Student: What surface of the target does this binder cover?

Tutor: The target is a tRNA-dihydrouridine synthase from Mucorales, possibly just one domain. Two helices of an 87-residue minibinder cover a helical patch, where hydrophobic side chains lie among charged ones, along with neighboring loops.

Student: The target sequence is: MLRQLFLKTIQANYRSIHTSRLKRPISVAPMVDISTPQFLELLRIISGQRYTYYTEMHHCRAIMSHADHLDRFLGPPHSNVVVQLGGSSVEDMAMATKILQDQGYAEVNINNGCPSPNVQHGSFGAVLMKTPQLVADMLTAMDRLHVTLPVTVKCRIGVDHQESEEFLFAYLDTLLTQTTKPPPHLIVHARKCILKGLSPKQNRTIPPLNYDRVFQLAKAYPDLIVSINGGFDQVDSIRNALHQVDGCMIGRKVMDDPLFLQTLDYAFHPQHQQKSVEQITQEYLDYADRIYSIPLQAQDYGHPPPTLMIRPLTTLFKGRISRQFRREIQKQLKADTPTHLFHSIVKHALHQSKL

The starting binder is: MEELSPEEREYLRNRALDIVRLIRRNERIIEELKSSSGSSREELERYLPLLAKYLRKLKKRYEKVFVELAKIGDVDEDDERLFRSFR

Backbone model:
Amino acid sequence: MLRQLFLKTIQANYRSIHTSRLKRPISVAPMVDISTPQFLELLRIISGQRYTYYTEMHHCRAIMSHADHLDRFLGPPHSNVVVQLGGSSVEDMAMATKILQDQGYAEVNINNGCPSPNVQHGSFGAVLMKTPQLVADMLTAMDRLHVTLPVTVKCRIGVDHQESEEFLFAYLDTLLTQTTKPPPHLIVHARKCILKGLSPKQNRTIPPLNYDRVFQLAKAYPDLIVSINGGFDQVDSIRNALHQVDGCMIGRKVMDDPLFLQTLDYAFHPQHQQKSVEQITQEYLDYADRIYSIPLQAQDYGHPPPTLMIRPLTTLFKGRISRQFRREIQKQLKADTPTHLFHSIVKHALHQSKL
Amino acid sequence: MEELSPEEREYLRNRALDIVRLIRRNERIIEELKSSSGSSREELERYLPLLAKYLRKLKKRYEKVFVELAKIGDVDEDDERLFRSFR
């Protein structure tokens, strides 16, 4: 009896990549105005289904408003794409999640970490860390609407002066014990959120990282799947985090350099054959052509603007070439140029980058 | 008369089929909620207006796709019967 208890204790405390409880331990963060359907398509072209990709946050009412054309609004469902929702209404959050499940989306994530003023005025985002019972009520309402897809939460380690371990654990205890559908996976941004006096950009950099707070949370809740987020931009730091928690979410590094996914492919999926930048850009332009070939009915939700379609490609070029590429795109868009000219502009930038 | 490529026609047809599937699924859910009883029923009645609004959006979307299919002559008697039943 004592020997078996000892072995169970050892097993409960052990974590590694080979024993991760996540199918995809590495993920790409939800990033407002960045992780658009177009950006996620670029990521899928680069690395396929090896990582989990999160949409930018959408308000639950936007999901409901676009319910008859979600695939045009969010992009089509994919097994490795998670839709991030924000909102403060129990009924609207539950209904939005049910609509997403109904239309084949694989997973939903609730935003409890965004500090932006527009999100604060709507009483959601990081503000919800101060009202965890409301989040628990959202989860229960989803369960009552027969939502069976995973519903997860992304939060921070604290809000304003409420930065103690006791605050974070009380928040989590409410989410795990005060609902019929506890989140199976918690993603924790390892910085506190400062609601007033910092911009959203400053909130991603100025509050200090506290990785140990997240690691201690994972140890204290061994049955909870935990992912860590904040400041990960190197393979070694990602490996080290994955020895302590189940997953690692990468934000700005991938925003600035989507080809970092190929560095991850080399490190974690070495059997994968990587695509050239030329192949990636061609496959993306083929995607753009398919999107713009979709017929529009009168009073329908339109095609994405050309600026939105081309923006992810601007991240594939660096320095002077990136500036030249962006300038040429700007000139052509002012002339109201059809999308087929993107092919020539991209081919020119690729040629310049080889010099 | 034919304004769309074969790929564009297939997209519209597949869109129509997907919308019909969603409409049927949500009609079943609404009927199941209406047949429920007890305190669970009272809590779920708050969602019936939201589900009804969602169902109306789906039916309106189907009407739009049906009109486009009809313009290219790609509708049959089953399609017309569904169109009328959704109004």

How are the candidates judged?

Tutor: Each is compared with the working design, the best so far. All structures and outcomes are computed, with nothing measured experimentally.

Student: What does E43Q do, in the binder's second helix?

Tutor: It is predicted to boost binding. Glu43 forms a salt bridge with target Arg144, whereas Gln43 simply rests against it. Elsewhere, binder Arg15 loses its salt bridge to target Asp71. These contacts don't explain the gain, but the candidate becomes the working design.

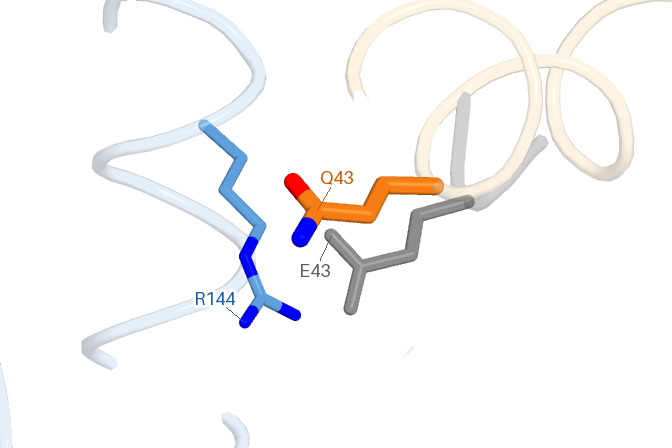
E43Q beside target Arg144, with the old side chain gray, the new one orange and target residues blue. In every panel, a dashed line is a polar contact in that particular model; only those that persist from model to model count as bonds in the text.

Student: And Y47F, a turn further along?

Tutor: The ranking is essentially unchanged, so Tyr47 stays. Tyrosine lies against target Glu91 and Leu145. Phenylalanine keeps both and adds target Ala94, while binder Gln43 loses touch with target Arg144. The ring seems to matter more than its hydroxyl.

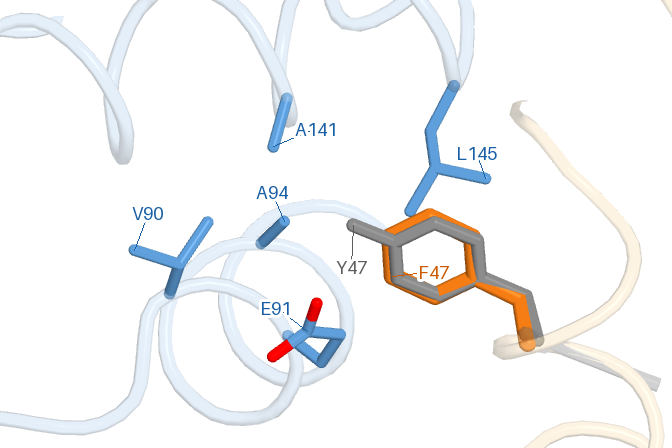
Y47F with target Val90, Glu91, Ala94, Ala141 and Leu145.

Student: What about K64V, also in the second helix?

Tutor: Predicted affinity decreases, and Lys64 is retained. In the working design, it reaches target Asp300 and forms a salt bridge. Valine only grazes that residue and target Gln297. The loss of reach and charge may be responsible, and valine's branched shape also suits helices poorly.

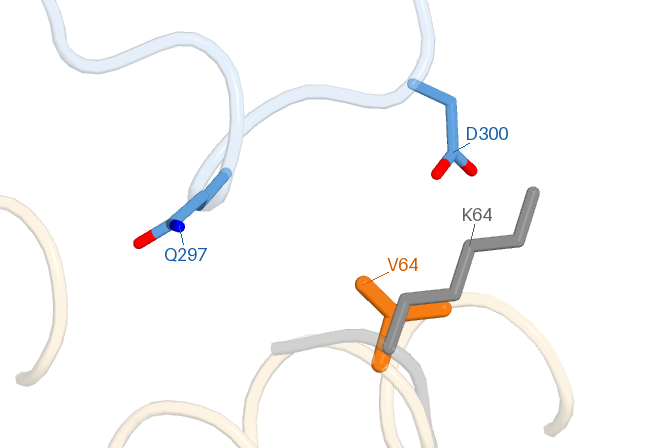
K64V with target Gln297 and Asp300.

Student: How does E68F fare, one turn beyond that?

Tutor: It ranks about level and is not kept. Glu68 leans on target Gln297, and phenylalanine touches target Ala298 as well. The salt bridge between binder Arg15 and target Asp71 also returns. Extra contacts evidently need not improve a prediction.

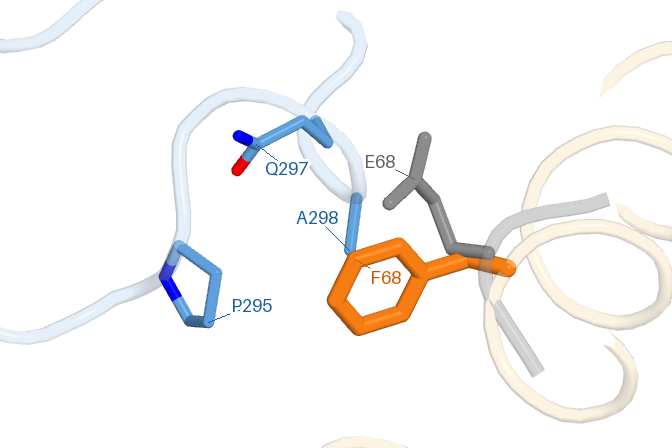
E68F with target Pro295, Gln297 and Ala298.

Student: What happens with L51N, in the same helix?

Tutor: This candidate is far inferior by the score, so Leu51 stays. Leucine nestles against target Met95 and Lys98, both of which offer nonpolar stretches of side chain. With asparagine, the binder cannot be placed reliably, so there are no new contacts to interpret. A polar amide is probably a poor substitute in such a greasy setting.

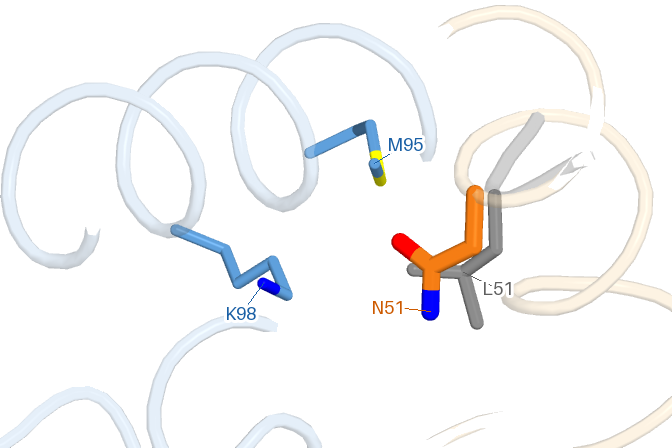
L51N laid onto the earlier design's pose, with target Met95 and Lys98.

Student: And R15Y, in the first helix?

Tutor: It is predicted to bind much more weakly and is discarded. Arg15 donates a hydrogen bond to the backbone of target Asp68, while the tyrosine variant has no trustworthy bound arrangement. Plausibly, a rigid ring cannot reach into that loop as the long, flexible arginine does.

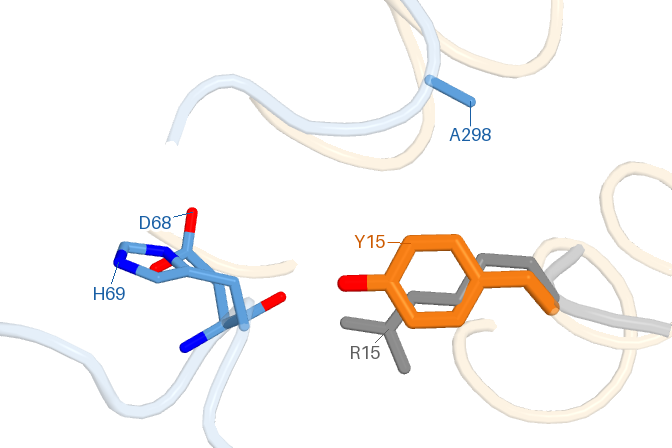
R15Y laid onto the earlier design's pose, with target Asp68, His69 and Ala298.

Student: What does R25M do, further along that helix?

Tutor: Predicted affinity holds about steady. Arg25 makes a salt bridge with target Asp102 and a hydrogen bond to its backbone, whereas methionine merely sits against it. Those polar bonds may bring little net benefit, or the new packing may compensate. The working design keeps arginine.

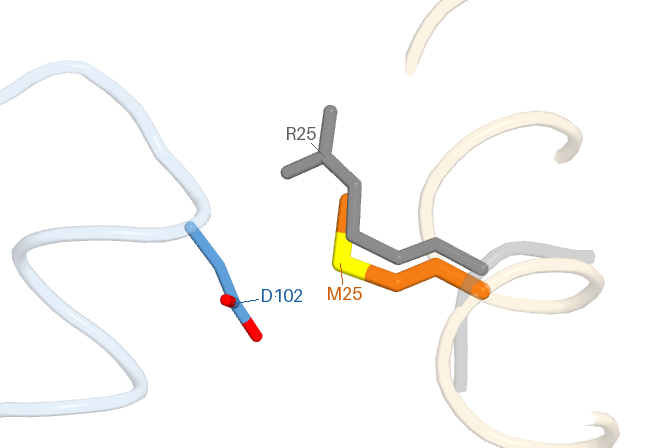
R25M with target Asp102.

Student: How about Y54S, in the second helix?

Tutor: It ranks far lower, so Tyr54 remains. Tyrosine fits against target Ala67, Met95 and Ile99 while hydrogen bonding to target Asp102 and Gln103. Serine touches and bonds to Asp102 alone, and the binder sits differently. The likely lesson is that the ring both fills hydrophobic space and carries the hydroxyl out to its partners.

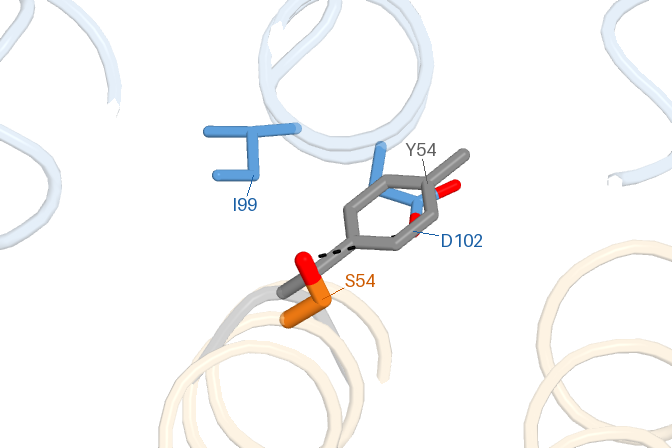
Y54S with the old binder laid onto the new pose, showing target Ile99 and Asp102.

Student: What about E8Q, early in the first helix?

Tutor: Predicted affinity increases, and this mutation joins E43Q in the working design. Gln8 keeps glutamate's contact with target Pro295 and adds a hydrogen bond to the backbone of target Ser293. An amide can donate such a bond, unlike a charged carboxylate, which may explain the gain. Meanwhile, binder Arg61 gains a salt bridge with target Asp68, and binder Glu68 parts from target Gln297, so the cause may not be purely local.

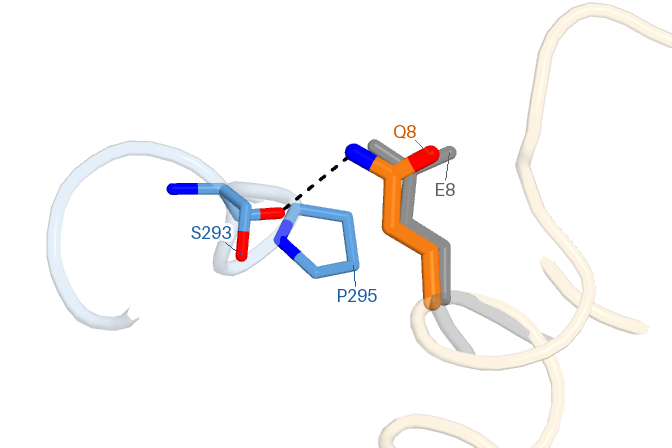
E8Q with target Ser293 and Pro295.

Student: And P49E, within the second helix?

Tutor: That mutation is predicted to diminish binding sharply, and it is dropped. Pro49 has no consistent contact with the target, yet the glutamate variant cannot be positioned with confidence. Contacts don't account for this. Proline can bend a helix, so perhaps it shapes how neighboring side chains meet the target.

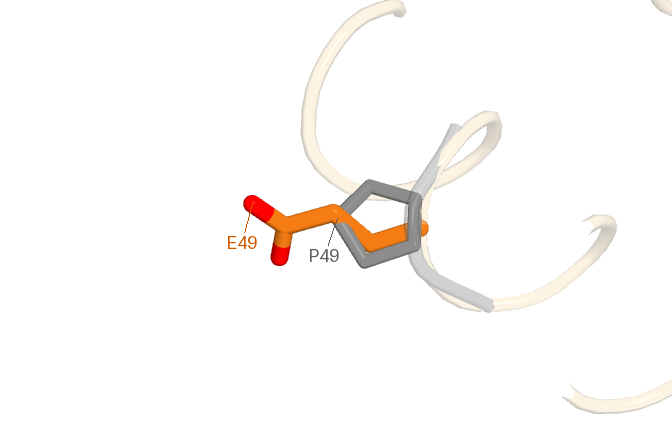
P49E laid onto the earlier design's pose, with no target residue close enough to draw.

Student: How does Y11W compare, in the first helix?

Tutor: It is roughly equal by the score, and Tyr11 stays. Either ring lies against target Ile294 and Pro295, suggesting that this loop accepts different aromatic shapes. Binder Arg61 trades its hydrogen bond with target Gln297 for one to the backbone of Ala298, and binder Lys64 gains a salt bridge with target Asp300, without net advantage.

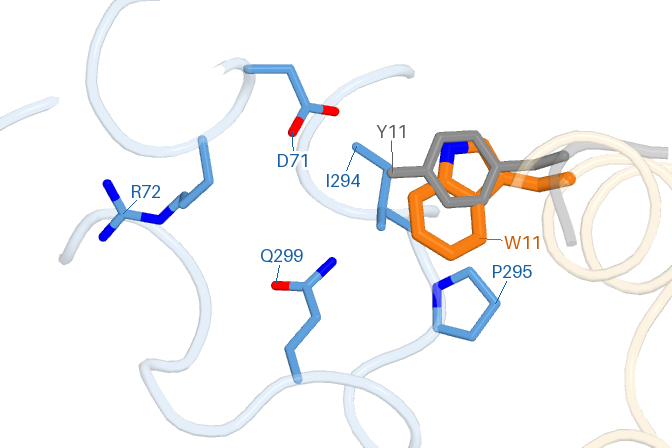
Y11W with target Asp71, Arg72, Ile294, Pro295 and Gln299.

Student: What does D18K do, in the same helix?

Tutor: It leaves predicted binding much the same and is not adopted. Neither aspartate nor lysine engages the target steadily, which may be why reversing the charge matters so little. Binder Arg61 again loses its hydrogen bond to target Gln297, at no apparent cost.

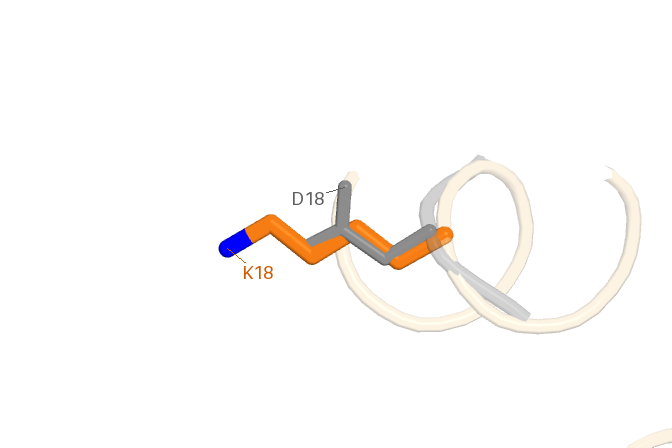
D18K, with no target residue close enough to draw.

Student: And K57H, in the second helix?

Tutor: Predicted affinity decreases greatly, so Lys57 is kept. Lysine lies along target Ser65 and hydrogen bonds to its backbone. Histidine instead touches target Ala67 and Asp68, bonding to the latter. Binder Leu12 also loses contact with target Pro295, and binder Arg61 its bond to target Gln297. The shorter side chain's new partners apparently cannot replace the hold on Ser65.

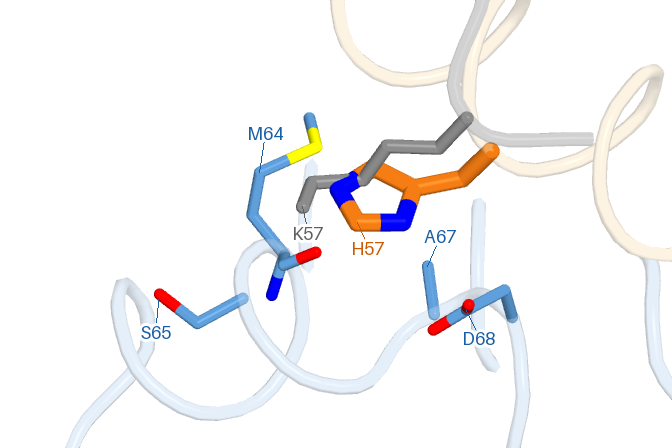
K57H with target Met64, Ser65, Ala67 and Asp68.

Student: Which design is best overall?

Tutor: The one carrying E8Q and E43Q. It ranks far higher than the start, and its interface is predicted with confidence. Its sequence is: MEELSPEQREYLRNRALDIVRLIRRNERIIEELKSSSGSSREQLERYLPLLAKYLRKLKKRYEKVFVELAKIGDVDEDDERLFRSFR

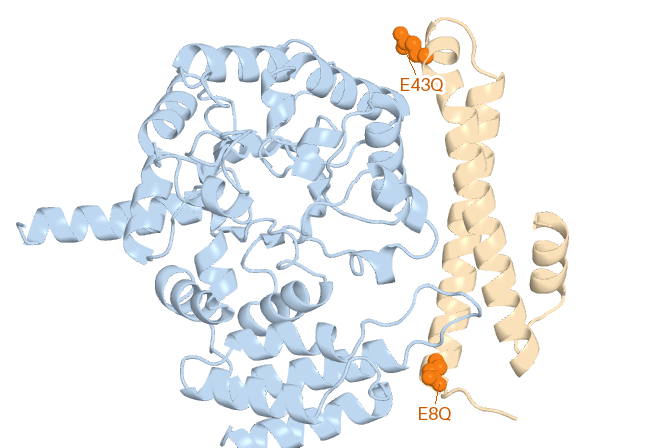
The whole final complex, with the target pale blue, the binder pale orange and the side chains changed by E8Q and E43Q as orange spheres.

Student: So what does this target want from a binder?

Tutor: The predictions favor a hydrophobic center around target Met95, with leucine at binder position 51 and tyrosine, offering both ring and hydroxyl, at 54. They also favor long, positively charged side chains reaching the target's loops: binder Arg15 and Lys57 for backbone hydrogen bonds, and Lys64 near target Gln297 and Asp300. At binder positions 8 and 43, neutral glutamine is preferred to glutamate.

There is latitude elsewhere on the binder, since positions 11 and 47 accept another aromatic residue, and 18, 25 and 68 tolerate the replacements tried. The predictions argue against putting small polar residues in the center, replacing the long basic side chains at 15, 57 and 64, or assuming that Pro49 is dispensable because it lacks a steady partner on the target.